User: A methionine on one helix lies amid the nanobody's loops at this site. The target is an antibiotic biosynthesis monooxygenase family protein from Caulobacteraceae.

Target: MTTPVLEIAEFRTTGETSDFVAAAEAITPWLAAQPGFRARRLAQIEEGAWIDCVEWDDMESAKSAADRIMETDTAASFMARIDFSSLTMRHARIVISR

Starting nanobody: QVQLQESGGGLVQPGGSLRLSCAASGFIGNTSIMSWVRQAPGEGREWVSRIIVGSGLTFYADSVKGRFTIARDNVKNTLYLLMDSLKSDDTAVYYCARTDIWNLNEDDAEYWGQGTQVTVSS

Computed backbone of the complex, before any changes:
């Protein structure tokens, strides 16, 4: 099945915004190399609150990448700054894309 | 399905040590975060420590940093909290929790144990 999906994470962070943004950018080369990666949008809702939206070719690509990132320390700095008690994550099928 | 069972709580003097265990049954995948959360009488729940199952990265609340150590035994599927230099403020029911940040069924996103009492009293 090759239905494109959006991976939507919402969360709060600790520490300085500039440090978080730098840590988030540092995983970009790793993400871009993952099979099925399409695009990423990291957006700030308000001070300390974020939406990280990643588009994948299909659900399996998203899941495989999630497994791999959780086994590496490439994203350690990024993950260290996330308040995991605030984290939500959803996956949605893309039905209209322009 | 995941089931979690805590043990190892008890009564201890200030400055003492305890080791809590959380036996997990069922699949604990790489996208899981396992946590210790405590609740003191009359207060809300306070997260204490977390470990990312896949990478082994650990996180601690400031109130316990340097005194508590979280560890996981993958073979036994058991989460531990090693508590040293205990203070009266550490008195609480301690819960083990597993959160999967990737979940095709939201009913399976989060599981909690029943808790184990830790009492630090002189």
């Amino acid at each position: 099945m090759t239905t494109p999906v959006l991976e939507i994470a919402e969360f709060r962070t600790t520490g300085e915004t500039s440090d978080f943004v730098a840590a988030a950018e540092a995983i970009t080369p790793w993400l871009a190399a993952q099979p099925g990666f399409r695009a990423r949008r990291l957006a700030q809702i308000e001070e300390g609150a974020w939406i990280d939206c990643v588009e994948w070719d299909d659900m399996e690509s998203a899941k495989s990448a999630a497994d791999r990132i959780m086994e590496t320390d490439t994203a350690a700095s990024f993950m260290a700054r996330i308040d995991f008690s605030s984290l939500t994550m959803r996956h949605a099928r893309i039905v209209i894309s322009r | 399905q995941v089931q979690l069972q805590e043990s190892g709580g008890g009564l201890v003097q200030p400055g003492g040590s305890l080791r809590l265990s959380c036996a997990a049954s069922g699949f604990i995948g790489n996208t899981s975060i396992m946590s210790w959360v405590r609740q003191a009488p009359g207060e809300g729940r306070e997260w204490v420590s977390r470990i990312i199952v896949g990478s082994g990265l650990t996180f601690y609340a400031d109130s316990v940093k340097g005194r508590f150590t979280i560890a996981r035994d993958n073979v036994k599927n058991t989460l531990y909290l090693l508590m040293d230099s205990l203070k009266s403020d550490d008195t609480a029911v301690y819960y083990c929790a597993r959160t999967d940040i990737w979940n095709l069924n939201e009913d399976d996103a989060e599981y909690w144990g029943q808790g184990t009492q830790v009492t630090v009293s002189s």

How do they meet?

Advisor: Structures and binding outcomes here are computer predictions, not measurements. Numbering runs sequentially along each chain, with no antibody scheme. That methionine, target M70, touches binder T31 in CDR1, I52 in CDR2 and I101 in CDR3. Binder I33 rests on target F84, while binder W102 lies against target M59, A62, K63, A66 and H91.

User: What does the binder mutation S to L at position 32 do?

Advisor: It is predicted to bind far worse than the start. S32, in CDR1, only grazes target M70, and the leucine design has no reliable placement. The loop may lack room for it, but the contacts don't settle that.

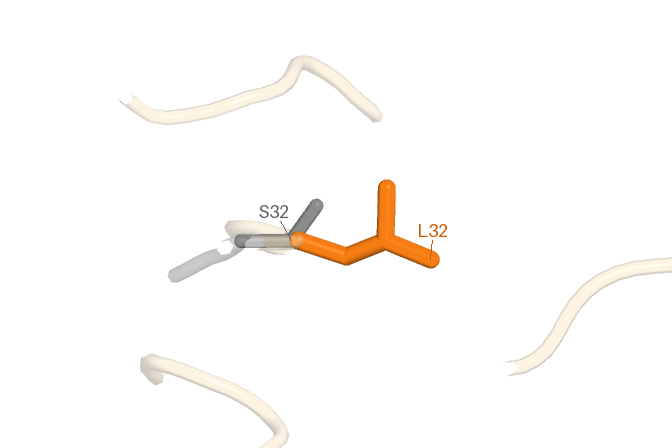
S to L at position 32, with the old side chain gray and the new orange; target residues, blue in other close-ups, are too distant to appear. Throughout, dashed lines are the polar contacts of just the one model drawn; a bond that most other predictions lack is treated as absent in the text.

User: And S to V at position 55?

Advisor: The modelled interaction gets much stronger, making this design the current lead. This CDR2 residue keeps its backbone hydrogen bond with target M70 but trades contact with target E71 for M70 and M79. Valine's nonpolar branches probably suit the two methionines. Nearby, binder N30 gains a hydrogen bond to target D67's backbone.

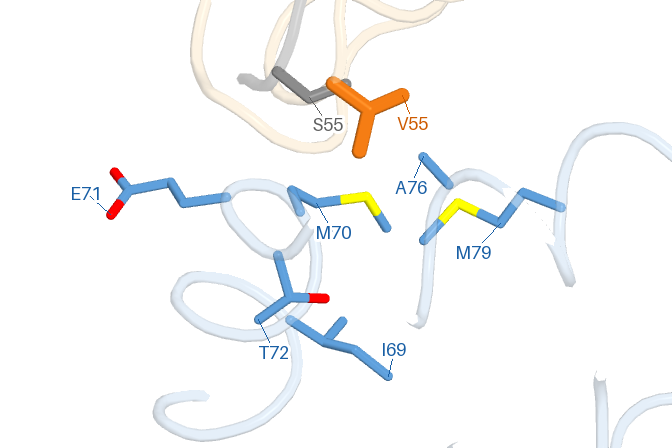
S to V at position 55, with target M70, E71 and M79.

User: What about N to L at position 105?

Advisor: Predicted binding is about unchanged, so the current lead stays. This CDR3 residue loses its hydrogen bond to target M89's backbone, but binder L104 makes a backbone bond there, which may compensate.

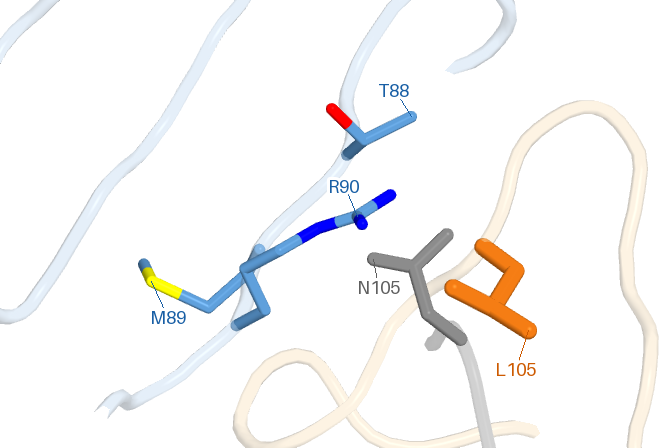
N to L at position 105, beside target T88, M89 and R90.

User: F to I at position 59?

Advisor: This is a far poorer predicted binder. Binder F59, in CDR2, lies against target A80 and F84, whereas isoleucine leaves the pose uncertain. A shorter, branched side chain perhaps cannot span that patch.

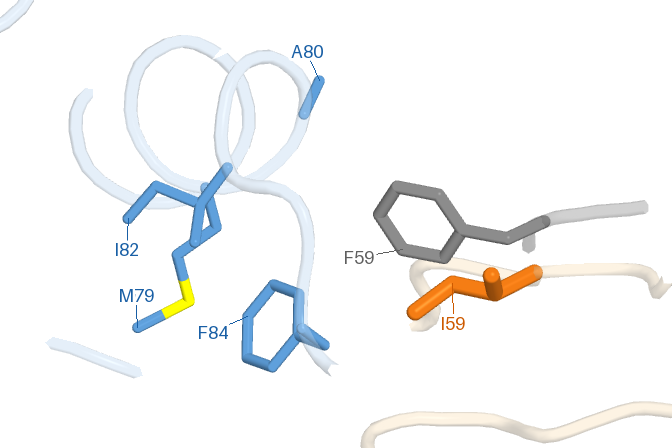
F to I at position 59, near target A80 and F84.

User: How does R to Q at position 50 fare?

Advisor: It is computed to be unfavorable. In the current lead, R50 of CDR2 leans on target F84 and hydrogen-bonds to S85. Glutamine merely brushes F84, probably because it is too short to do both jobs.

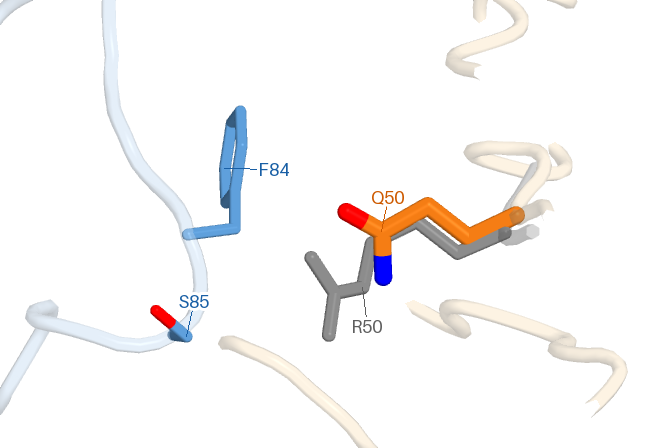
R to Q at position 50, with target F84 and S85.

User: I to V at position 33, together with L to R at position 57?

Advisor: The pair is predicted to bind much worse. Binder I33 touches target F84, and binder L57, in CDR2, covers target A76, M79 and A80. With both replaced, no dependable pose emerges. Trimming one nonpolar contact or putting charge into the other could each be responsible.

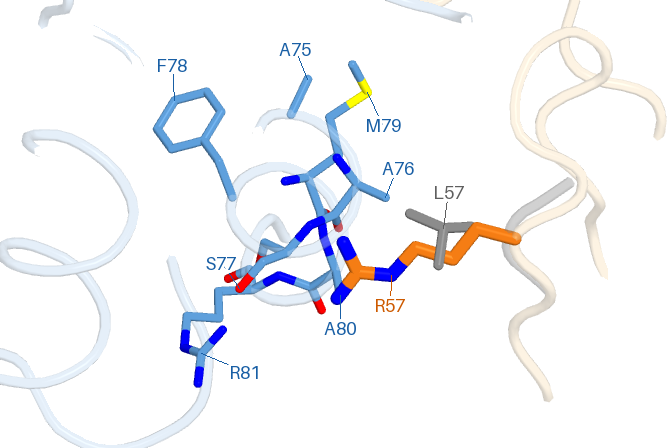
L to R at position 57, laid onto the earlier design's pose near target A76, M79 and A80.

User: F to Y at position 59, plus W to Y at position 102?

Advisor: The modelled interaction gets much weaker. Binder Y59 keeps target F84 but loses A80. In CDR3, Y102 retains most of tryptophan's neighbors and hydrogen-bonds to target A62's backbone in place of packing against it. Poorer nonpolar coverage is plausible at either position, so neither takes the blame alone.

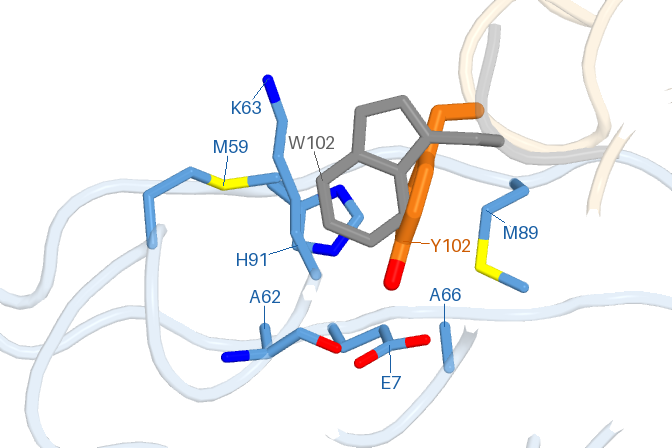
W to Y at position 102, among target M59, A62, K63, A66 and H91.

User: What happens with G to N at position 54?

Advisor: It is computed to be strongly unfavorable. G54, in CDR2, hardly reaches target M70, and the asparagine design cannot be placed with confidence. The contacts offer no explanation, though glycine can allow turns that other residues resist.

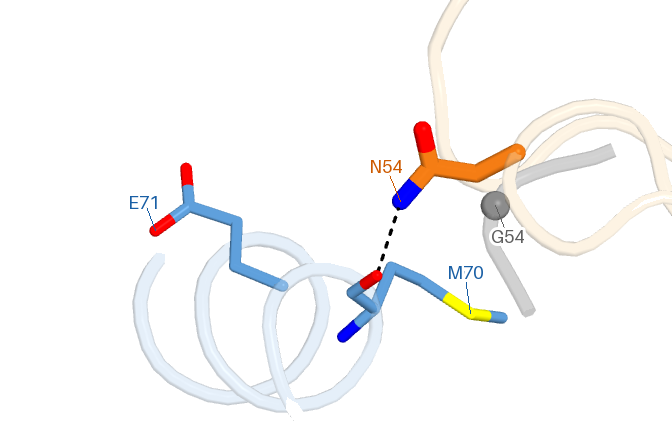
G to N at position 54, near target M70 and E71.

User: N to R at position 30?

Advisor: This design is predicted to bind worse. N30, in CDR1, hydrogen-bonds to target E71 and the backbone of D67. Arginine forms a salt bridge with E71 and still touches target M70, but loses the D67 bond. Here the bridge may not repay that loss.

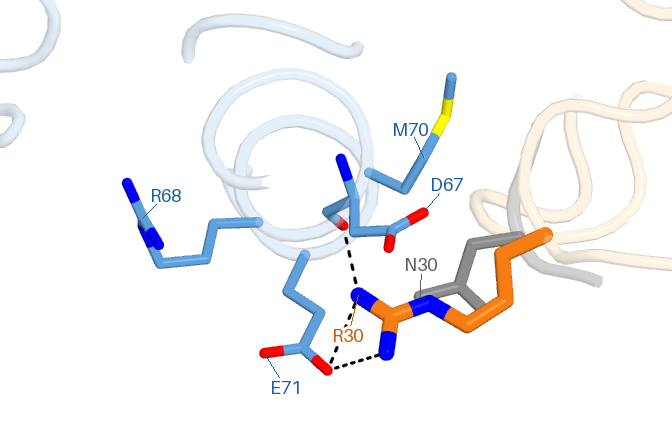
N to R at position 30, with target D67, M70 and E71.

User: I to Y at position 33, with V to F at position 55?

Advisor: The result is a much poorer predicted binder. Binder I33 sits against target F84, and binder V55 against target M70 and M79. With the aromatic replacements there is no trustworthy pose, and either ring might crowd the interface.

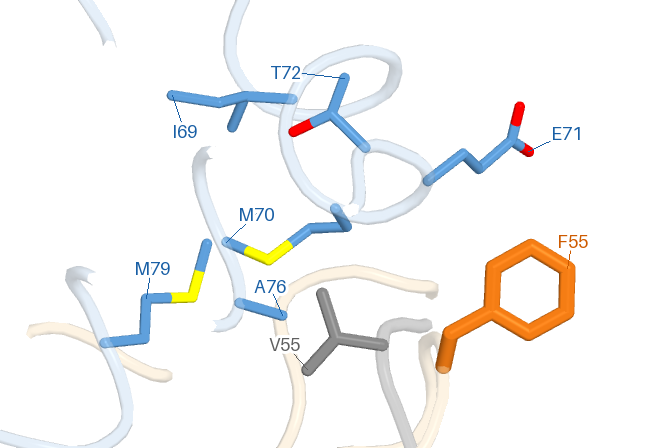
V to F at position 55, laid onto the earlier design's pose beside target M70, A76 and M79.

User: And N to G at position 105?

Advisor: The modelled interaction holds about steady, and N105 is kept. Glycine only skims target T88. As with leucine, the bond to target M89 passes to binder L104's backbone, suggesting that this side chain is dispensable.

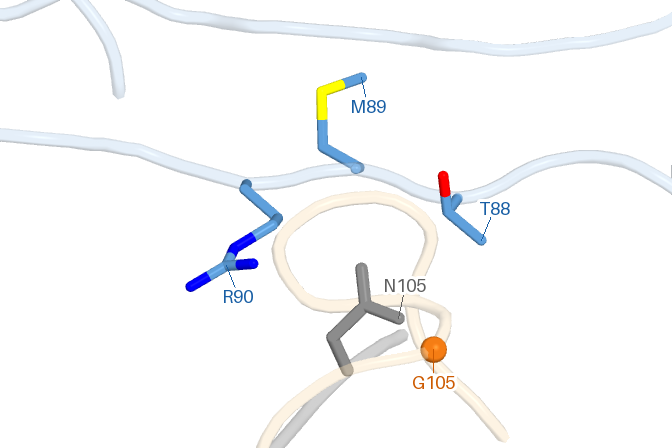
N to G at position 105, beside target T88, M89 and R90.

User: L to Y at position 104?

Advisor: It is predicted to bind better and becomes the current lead, carrying V55 and Y104. Leucine at this CDR3 position touches only target L87. Tyrosine keeps that contact, reaches target F84 and hydrogen-bonds to its backbone, while its own backbone pairs with target M89. A ring tipped with a hydroxyl seems to suit this mix of nonpolar side chains and accessible backbone.

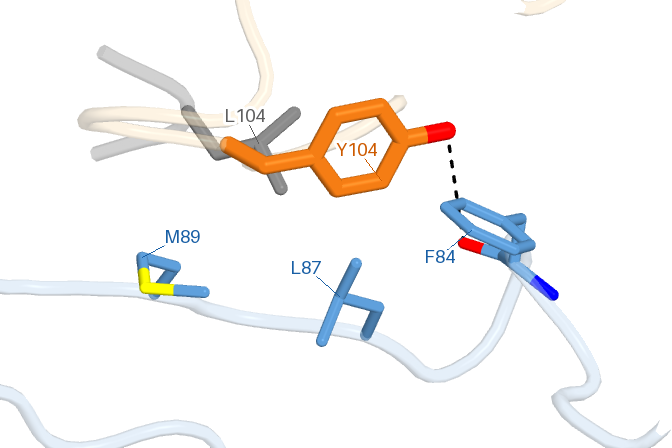
L to Y at position 104, with target F84, L87 and M89.

User: What about I to L at position 101?

Advisor: The mutation is computed to be roughly neutral and is not carried forward. I101, in CDR3, contacts target M70, F84 and L87, while leucine keeps only M70. Nonpolar contact with the methionine may be enough.

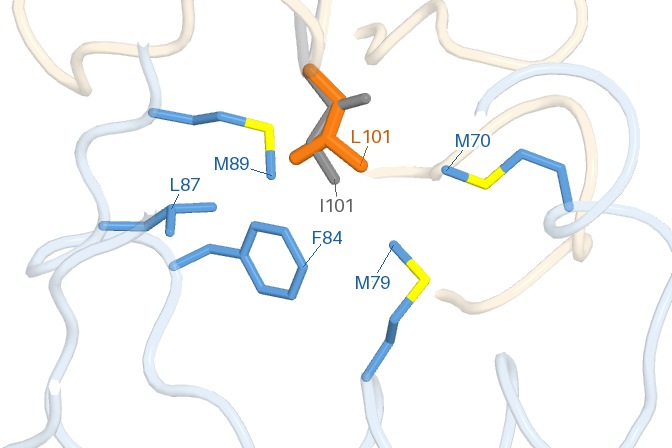
I to L at position 101, among target M70, F84 and L87.

User: And I to R at position 101?

Advisor: That design is predicted to bind far worse, with no reliable pose. Arginine would bring extra length and a charge to isoleucine's place among target M70, F84 and L87, where burying it is probably costly.

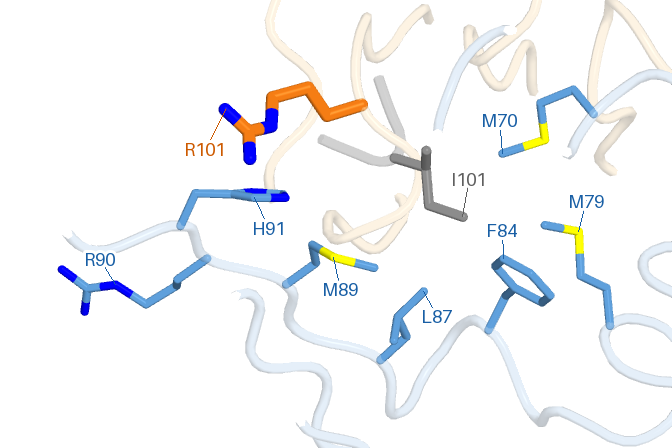
I to R at position 101, laid onto the earlier design's pose near target M70, F84 and L87.

User: N to I at position 103?

Advisor: The modelled interaction becomes much weaker. Either residue makes only glancing contact with target M89, yet other binder residues lose their hold: I33 on target F84, I101 on target L87, and Y104 its bond to target F84's backbone. Asparagine may therefore help shape CDR3.

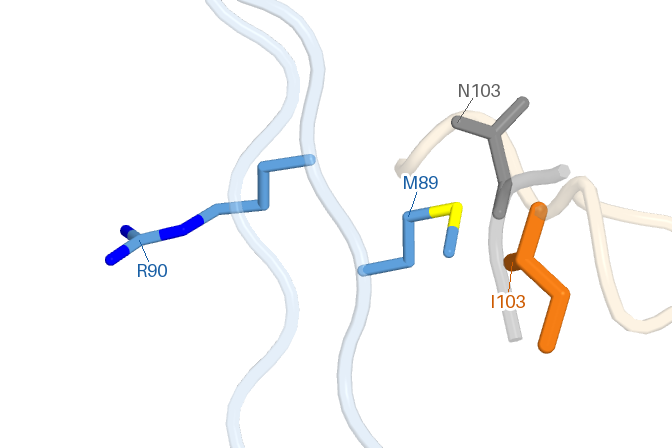
N to I at position 103, near target M89 and R90.

User: N to R at position 30, combined with E to R at position 106?

Advisor: Together they are computed to be favorable, and both join the current lead. Binder R30 replaces asparagine's hydrogen bonds with salt bridges to both target D67 and E71. In CDR3, E106 touches only target S85, whereas R106 adds S86, T88 and a backbone bond with L87. Binder R50 and D107 gain hydrogen bonds to target S85, although binder V55 loses its backbone bond to target M70. R30 alone is unfavorable in an earlier background, so R106 may matter, but no design isolates it.

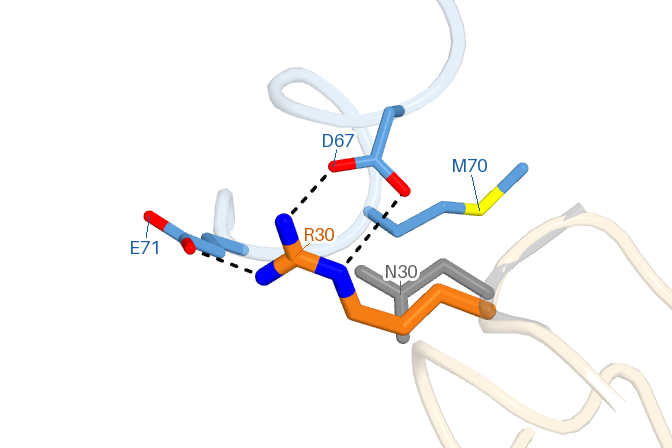
N to R at position 30, beside target D67, M70 and E71.

User: R to S at position 30, with F to Y at position 59?

Advisor: This is a far poorer predicted binder. Binder S30 hydrogen-bonds to target D67's backbone but has neither salt bridge. Binder Y59 gives up target A80 for a bond to M79's backbone, and binder R50 lets go of target F84 and S85. Both designs containing Y59 fare badly, which casts suspicion on it without separating it from its partners.

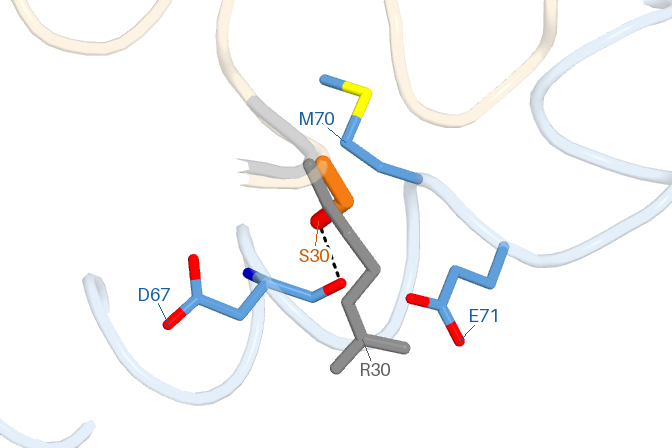
R to S at position 30, with target D67, M70 and E71.

User: Which design comes out best overall?

Advisor: The one combining R30, V55, Y104 and R106. It is predicted to bind far better than the start, and its interface is modelled with confidence.

Sequence: QVQLQESGGGLVQPGGSLRLSCAASGFIGRTSIMSWVRQAPGEGREWVSRIIVGVGLTFYADSVKGRFTIARDNVKNTLYLLMDSLKSDDTAVYYCARTDIWNYNRDDAEYWGQGTQVTVSS

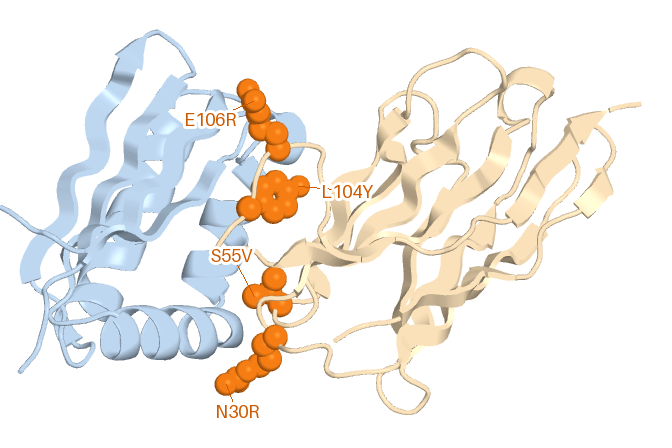
The whole final complex, with the target pale blue, the binder pale orange and side chains that differ from the start as orange spheres.

User: What does this target want from a binder?

Advisor: The predictions favor nonpolar cover over target M70, M79, A80 and F84. On the binder, that means valine at 55, phenylalanine at 59 and isoleucine or leucine at 101, alongside I33, I52 and L57, with W102 against target A66 and H91.

Around that center, they favor side chains that both pack and make polar bonds, namely binder R50 and Y104 near target F84. They also favor binder R30 and R106 as a pair, one meeting acidic target D67 and E71, the other lying along target S85 to T88.

Binder position 105 appears tolerant. The predictions argue against arginine at 101 and, less certainly, against arginine at 57, tyrosine at 59 or aromatic rings at 33 and 55. They also favor keeping binder S32, G54 and N103, which scarcely meet the target but may hold the loops in shape.